# Side-chain swaps in an antibody against a bacterial ATPase

The target is a bacterial ATPase: MNKALYIALSFLISTSVFGQKKADVTFSVRGNCGMCEEKIEAAYDVKGIVSADYDLEHEEMHVVYKTKYFNCIMCVQRLAANVGYDTQDVKANDDVYNELADCCKYRTSEQKKSCSGNH

The starting antibody Fv, numbered sequentially along each chain: VH: EVQLVESGGGLVKPGGSLRLSCAASGFTFDDYAMHWVRQTPEKRLEWVATIRAGGDKKYFPDSVKGRFTISRDNAKNSLYLQMNSLRAEDTAVYYCARAYDDPEDIYITALAVWGQGTTVTVSS VL: DIVMTQTPLSLSVTPGQPASISCKSSQRLLYFDGLSRLNWYLQKPGQSPQLLIYYASTRFSGVPDRFSGSGSGTDFTLKISRVEAEDVGVYYCMQSLQFPRTFGGGTKVEIK

A model of the two together, with the target as the first chain:
């Protein structure tokens, strides 16, 4: 049922025995409106994610996660890509991207938008 | 084994405040987001708040946004709901809840663990 | 917000007969993995809600196989193939695709 074949793995970090080991990463995620920010951050409401903060202005995602649940930096990025948002290393599936609201269509829009229009 | 126990409910006048607590046991509390769900006297279920495992992200429906605050103390395995400016329509049984834990599926969002509930009555 | 509409409001069922409950969402509940974020709960008298079904059709651990869920997109059904006395209570559907999480209005199931 599951086609999780493409990211085999990059085991770069040894786990420590002295407690729950966390990793802190920052990576780019495309987004152009506040609705994008909410959807991107909601994609990180899964087990093993301690915090996830998306900076819409700089298109940057900052994630703190427990390494016993995620052993692959691209696996963390894929959480955003799975809901339609391209990251620096993972492209969202086109069908998922095309289901985004028009105001969130970042691949064809050159500038930040407000779905509600507020300056 | 896995257990959630709510407390802090009671009778309060409109405009008043109340703080609910939820004591968690039997699981690693800071691995999970935690939720509050209420049940009205008419038996309708309403989601009320969610807090991420690290405590940095919080979600509320418009009906309580700005009046309710959710917090957690991961060292004490405790979840809190601070309710301010209470209204008659906030009268409900308040449950804390946690998602189903399947080690092979991080995407399950169904709420599988519920406490027994604590009753809040807002009445003149 | 995703509106969840549940029908009927109540059912009165002869023991051993089937029951069917409908839940309709105002928008599709399908996630990237092809699984709908539609959950079913039973609240027995005097108890907290208990999970029956997640992903529209996957039974939660320990739930009898007389309970089955089906549907995708916006139209979902919970079926009980043979209602037993212990199945009495209020059934709720709930979407967990997005915030705010929203519930159906409930369907009360009683024994005739």
């Amino acid at each position: 049922m599951n086609k999780a074949l493409y990211i085999a793995l990059s085991f770069l970090i040894s786990t420590s025995v002295f407690g729950q080991k966390k990793a802190d990463v920052t990576f780019s995620v495309r987004g152009n409106c506040g609705m994008c920010e909410e959807k991107i951050e909601a994609a990180y409401d899964v087990k093993g994610i301690v915090s996830a903060d998306y900076d819409l202005e700089h298109e940057e995602m900052h994630v703190v996660y427990k390494t016993k649940y995620f052993n692959c930096i691209m696996c963390v990025q894929r959480l955003a890509a799975n809901v339609g948002y391209d990251t620096q290393d993972v492209k969202a599936n086109d069908d998922v991207y095309n289901e985004l609201a028009d105001c969130c269509k970042y691949r064809t829009s050159e500038q930040k938008k407000s779905c509600s229009g507020n300056h | 084994e896995v257990q959630l126990v709510e407390s802090g409910g009671g009778l309060v006048k409109p405009g008043g405040s109340l703080r609910l607590s939820c004591a968690a046991s039997g699981f690693t509390f800071d691995d999970y987001a935690m939720h509050w769900v209420r049940q009205t006297p008419e038996k309708r279920l309403e989601w009320v708040a969610t807090i991420r495992a690290g405590g940095d992200k919080k979600y509320f429906p418009d009906s309580v946004k700005g009046r309710f605050t959710i917090s957690r103390d991961n060292a004490k395995n405790s979840l809190y709901l601070q309710m301010n400016s209470l209204r008659a329509e906030d009268t409900a049984v308040y449950y804390c809840a946690r998602a189903y834990d399947d080690p092979e599926d991080i995407y399950i969002t169904a709420l599988a663990v519920w406490g027994q509930g604590t009753t809040v009555t807002v009445s003149s | 917000d995703i509106v969840m509409t549940q029908t009927p409001l109540s059912l009165s069922v002869t023991p051993g007969q089937p029951a069917s409950i409908s839940c309709k969402s105002s928008q599709r509940l399908l996630y990237f993995d092809g699984l709908s974020r539609l959950n079913w709960y039973l609240q027995k008298p005097g108890q907290s809600p208990q999970l029956l079904i997640y992903y529209a059709s996957t039974r939660f651990s320990g739930v009898p196989d007389r309970f089955s869920g089906s549907g995708s997109g916006t139209d979902f059904t919970l079926k009980i193939s043979r209602v037993e006395a212990e199945d009495v209570g209020v059934y709720y559907c709930m979407q967990s695709l997005q915030f705010p999480r929203t519930f159906g209005g409930g369907t009360k199931v009683e024994i005739k």

All structures and binding effects here are computed, not measured.

## Around target Asn82 and Lys47

The first step puts glycine in place of light-chain Phe32, which rests against target Asn82. With only this difference from the starting design, would predicted binding stay the same? No, it would increase, and this variant becomes the reference, the design that following steps build on. Gly32 forms a backbone-to-backbone hydrogen bond with Asn82, perhaps helped by glycine's flexibility. The pose also shifts and rearranges heavy-chain contacts, so the cause may not be purely local.

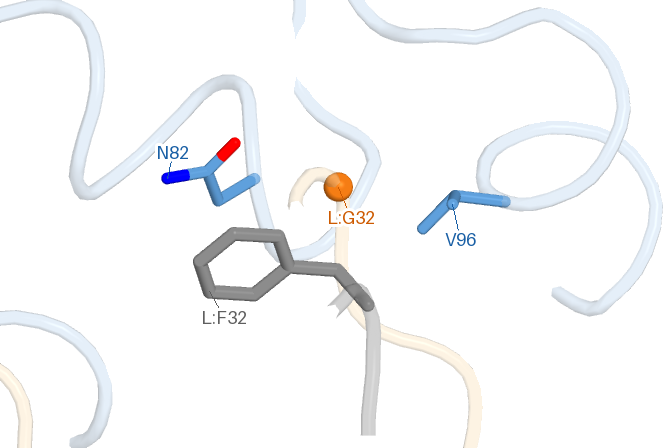
Glycine in place of light-chain Phe32 near target Asn82 and Val96, with the old side chain gray, the new residue orange and the target blue. Here and below, any dashes link polar atoms that lie close in one sampled model; the text follows the consensus of the predictions, so the two can differ.

Take isoleucine in place of heavy-chain Gly54, whose backbone bonds to target Val50, and aspartate in place of light-chain Tyr31, which hydrogen-bonds to target Asn82 and touches Val83. Would this variant beat the reference? Probably not; it is predicted to fall far short. Ile54 touches target Val50 and Ser51 without the backbone bond, and Asp31 misses Val83. Either loss could be responsible.

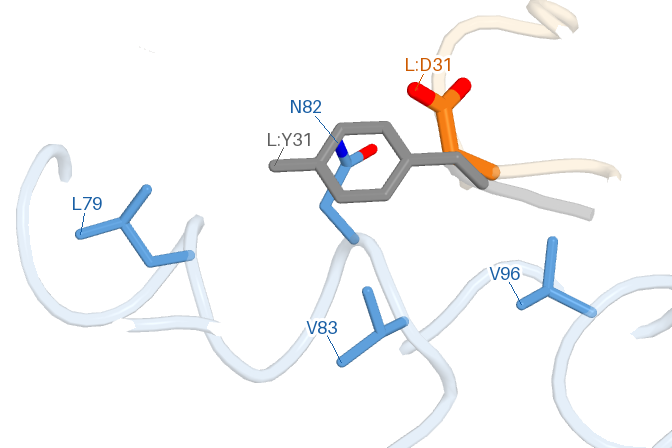
Aspartate in place of light-chain Tyr31, near target Asn82 and Val83.

Next comes isoleucine in place of heavy-chain Ala99, which has no lasting target contact. True or false: this variant binds less tightly. False; it is predicted to bind more tightly and becomes the reference. Ile99 reaches target Val46 and Lys47, probably filling space that alanine leaves empty, while heavy-chain His35 gains a hydrogen bond to target Asp45.

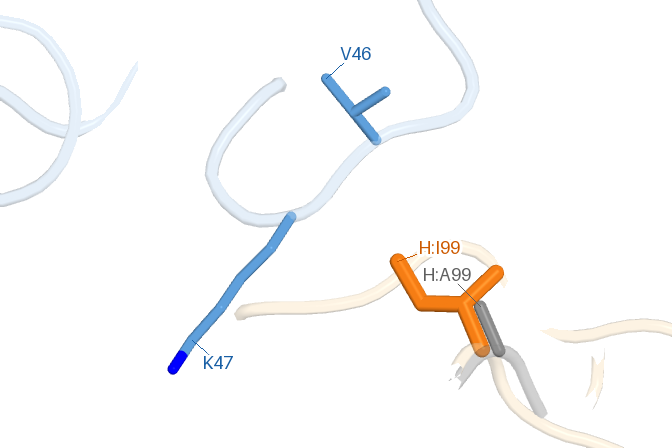
Isoleucine in place of heavy-chain Ala99, near target Val46 and Lys47.

Heavy-chain Asp101 forms a salt bridge with target Lys47. Does tyrosine in its place leave binding unchanged? Yes, about unchanged in the prediction, so the reference stands. The ring lies against target Lys47 and Tyr69, and heavy-chain Asp31 takes up a bridge to Lys47, which may compensate.

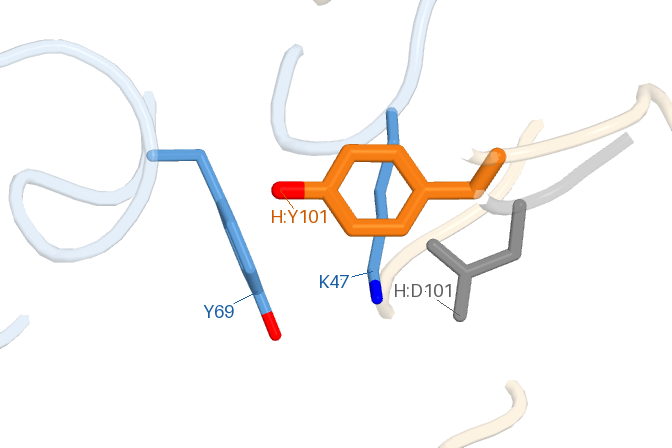
Tyrosine in place of heavy-chain Asp101, near target Lys47 and Tyr69.

Consider histidine in place of light-chain Gly32, the backbone partner of target Asn82. Which binds more tightly, variant or reference? Neither; they are modelled as equivalent, and glycine stays. Histidine keeps the backbone bond while leaning on Asn82, suggesting that a side chain is tolerable if that bond survives.

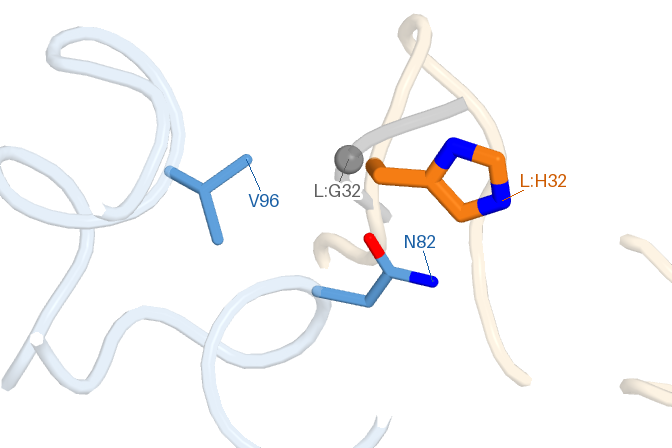
Histidine in place of light-chain Gly32, near target Asn82 and Val96.

## Along the target's Glu38 to Lys47 stretch

This step pairs serine in place of heavy-chain Thr28, which grazes target Lys66, with glutamine in place of heavy-chain Tyr59, which lies against target Glu41 and hydrogen-bonds to it. Is affinity likely to rise or fall? It is predicted to fall. Ser28 makes no stable contact, and Gln59 only brushes target Glu41 and Ala42. Losing tyrosine's hold is a plausible cause, though neither swap is tested alone.

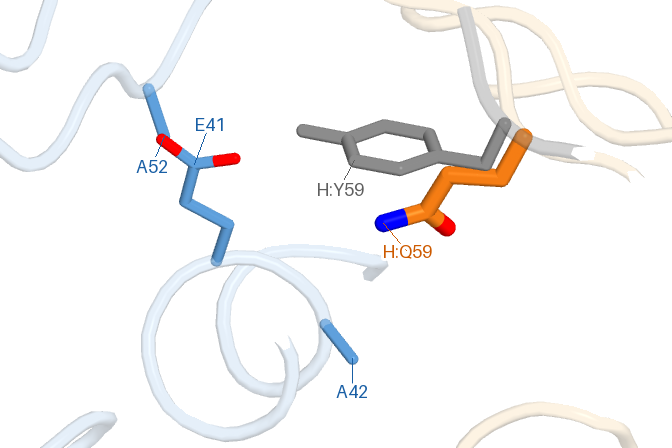
Glutamine in place of heavy-chain Tyr59, near target Glu41 and Ala42.

Light-chain Phe99 sits against target Glu38 and Ala42. If leucine in its place were the only difference, would binding remain the same? Yes, predicted binding holds, and the swap is set aside. Leucine keeps only the Ala42 contact, so the one with Glu38 seems dispensable.

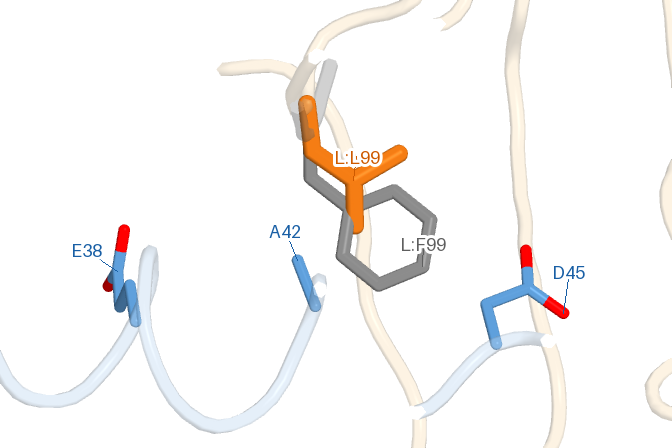
Leucine in place of light-chain Phe99, near target Glu38, Ala42 and Asp45.

Heavy-chain Arg52 hydrogen-bonds to the target backbone at Glu41 and Tyr44. Would a variant with tryptophan in its place beat the reference? Probably not; they are predicted to be even, and arginine stays. Tryptophan covers target Glu41, Tyr44, Asp45 and Ser51, and this broader packing may offset the lost bonds.

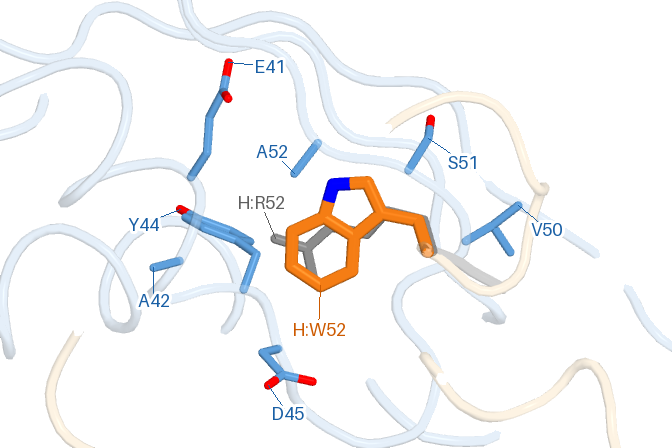
Tryptophan in place of heavy-chain Arg52, near target Glu41, Tyr44, Asp45 and Ser51.

Now take tryptophan in place of heavy-chain Tyr32, which lies along target Lys47. True or false: the variant binds less tightly. False; computed binding is roughly equal, and the reference is kept. The larger ring also rests on Lys47 and finds no new partner.

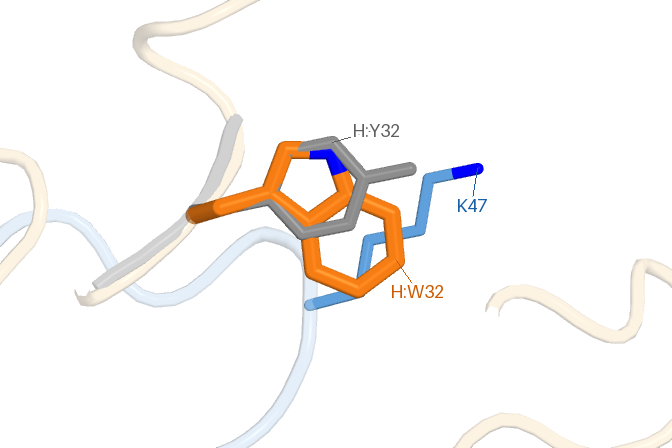
Tryptophan in place of heavy-chain Tyr32, near target Lys47.

## Across the heavy-chain and light-chain footprints

Histidine goes in place of heavy-chain Ala33, which skims target Asp45, and tyrosine in place of light-chain Leu30, which nestles against target Asp95, Val96 and Glu99. Is binding unchanged? No, predicted binding drops sharply. His33 bonds to the backbone of target Tyr44 and touches Asp45 and Ile49, but other heavy-chain contacts vanish, and Tyr30 loses hold of the target. Crowding by histidine, the loss of leucine's packing, or both may be responsible.

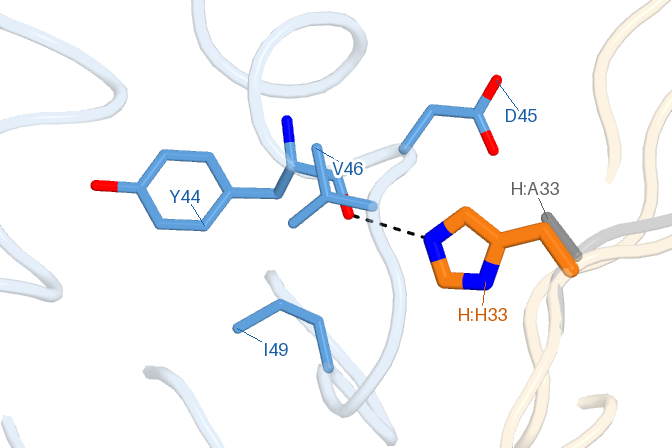
Histidine in place of heavy-chain Ala33, near target Tyr44, Asp45 and Ile49.

Combine phenylalanine in place of light-chain Gly32, bonded to target Asn82, with leucine in place of light-chain Phe99, beside target Glu38 and Ala42. Which binds more tightly, variant or reference? The reference, by a wide predicted margin. Leu99 keeps the Ala42 contact, while Phe32 touches Asn82 without the backbone bond. Since leucine alone is neutral, suspicion falls on Phe32 in this combination.

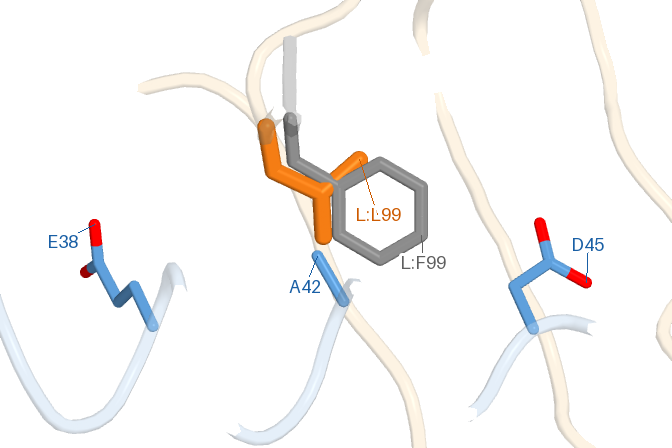
Leucine in place of light-chain Phe99, near target Glu38, Ala42 and Asp45.

Light-chain Gln98 just reaches target Lys39 and Ala42. Is glutamate in its place likely to gain or lose affinity? Likely neither; predicted affinity holds, and glutamine stays. Glutamate forms a salt bridge with Lys39, but the cost of pulling both charges from water may cancel the benefit.

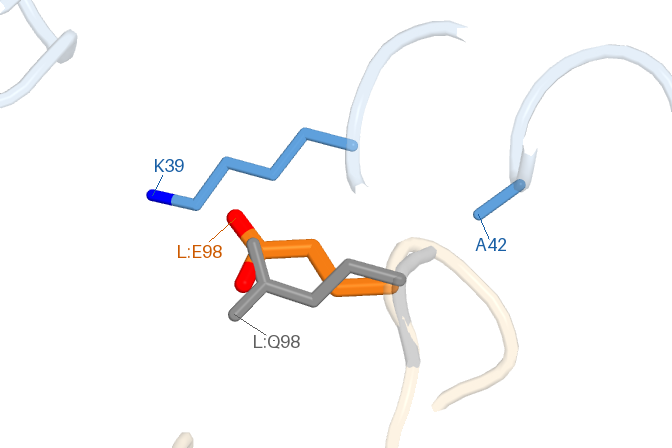
Glutamate in place of light-chain Gln98, near target Lys39 and Ala42.

Light-chain Tyr31 and Gly32 both hydrogen-bond to target Asn82. With phenylalanine in place of each, would binding remain the same? Yes, it is predicted to, so the reference stands. Phe31 loses its hydrogen bond but still covers target Asn82 and Val83, and this time Phe32 keeps the backbone bond. Outcomes at position 32 appear to follow that bond more than the residue's identity.

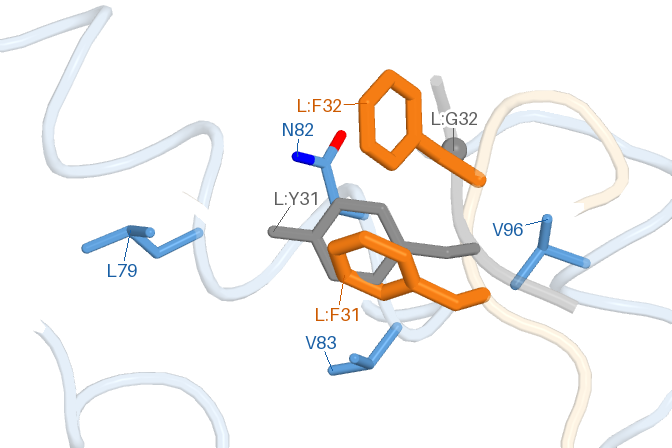
Phenylalanine in place of light-chain Tyr31 and Gly32, near target Asn82 and Val83.

## Around target Asp45

Heavy-chain Ile99 presses against target Val46 and Lys47. Would aspartate in its place beat the reference? Probably not; predicted binding is far weaker. Asp99 merely grazes target Asp45, and heavy-chain His35 loses its bond to that residue. Lost packing and repulsion between the two acids are likely causes.

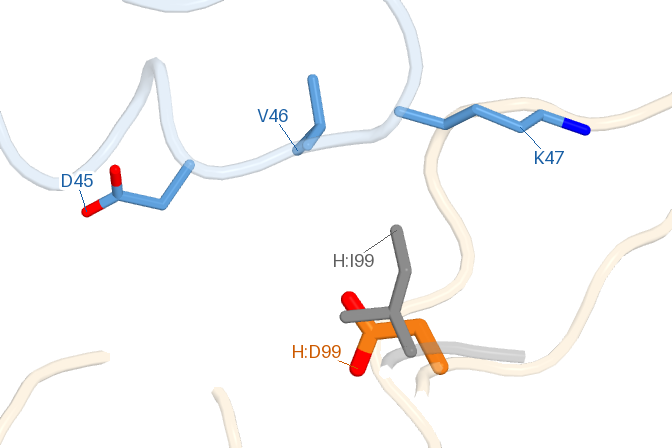
Aspartate in place of heavy-chain Ile99, near target Asp45, Val46 and Lys47.

Put lysine in place of that same heavy-chain Ile99, and tyrosine in place of light-chain Phe99, which touches target Glu38 and Ala42. True or false: the variant binds less tightly. True, according to the prediction. Tyr99 hydrogen-bonds to target Asp45, but heavy-chain His35 no longer does, and Lys99 makes only glancing contact with Asp45 and Lys47. This fits a need for isoleucine's packing, although the swaps are not separated.

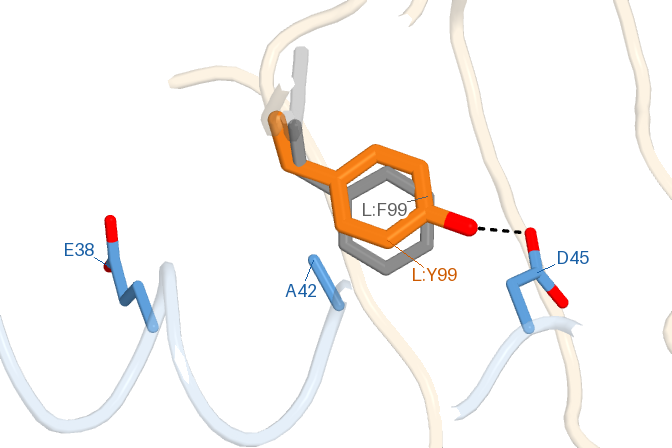
Tyrosine in place of light-chain Phe99, near target Glu38, Ala42 and Asp45.

Heavy-chain Tyr32 rests on target Lys47, and heavy-chain Arg52 bonds to the target backbone at Glu41 and Tyr44. Does phenylalanine in place of each leave binding unchanged? No, predicted binding goes up, making this the reference. Phe32 stays on Lys47, while Phe52 spreads over target Tyr44, Asp45, Ile49, Val50 and Ser51. Covering the nonpolar Ile49 and Val50, which tryptophan misses, may help, but neither swap can take sole credit.

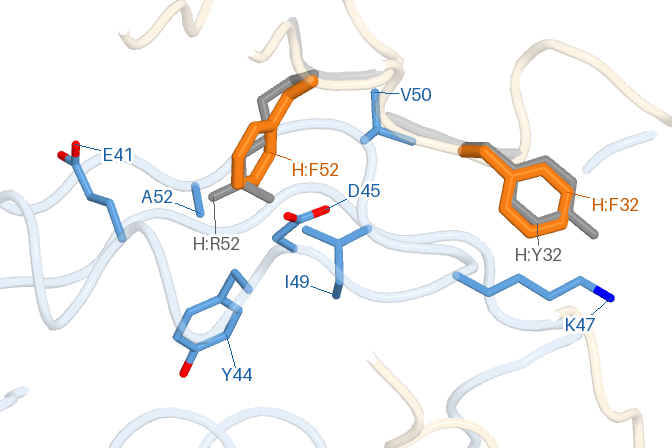
Phenylalanine in place of heavy-chain Tyr32 and Arg52, near target Tyr44, Lys47, Ile49 and Val50.

## The whole interface

The best design carries light-chain Gly32 and heavy-chain Phe32, Phe52 and Ile99, and is predicted to bind far better than the start.

Its sequence: VH: EVQLVESGGGLVKPGGSLRLSCAASGFTFDDFAMHWVRQTPEKRLEWVATIFAGGDKKYFPDSVKGRFTISRDNAKNSLYLQMNSLRAEDTAVYYCARIYDDPEDIYITALAVWGQGTTVTVSS VL: DIVMTQTPLSLSVTPGQPASISCKSSQRLLYGDGLSRLNWYLQKPGQSPQLLIYYASTRFSGVPDRFSGSGSGTDFTLKISRVEAEDVGVYYCMQSLQFPRTFGGGTKVEIK

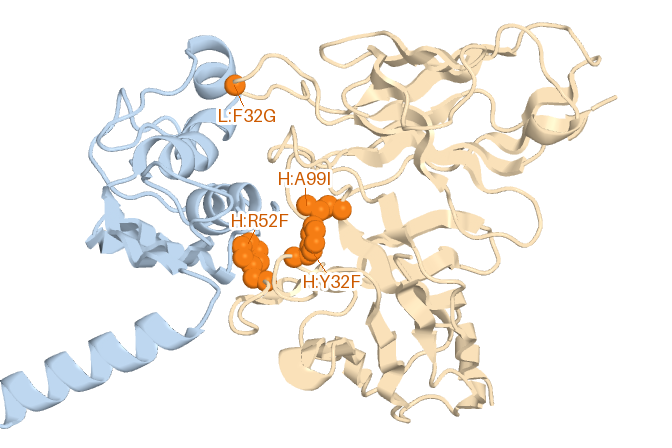
The whole complex, with the target pale blue, the antibody pale orange and side chains that differ from the start as orange spheres.

The predictions favor nonpolar packing along the target's Tyr44 to Ser51 stretch: isoleucine at heavy-chain 99 against Val46 and Lys47, with phenylalanines at heavy-chain 32 and 52 as a pair. At target Asn82, they favor a backbone hydrogen bond from light-chain 32, which glycine supplies and phenylalanine makes only in some settings.

Paired swaps suggest, less firmly, keeping light-chain Leu30, a ring at light-chain 31, and heavy-chain Ala33, Gly54 and Tyr59. Heavy-chain 101 and light-chain 98 and 99 accept the single swaps tried, with no predicted gain.

The predictions argue against charge at heavy-chain 99, against bulk that costs the backbone bond to target Asn82, and against assuming that an extra salt bridge or a larger ring will tighten binding.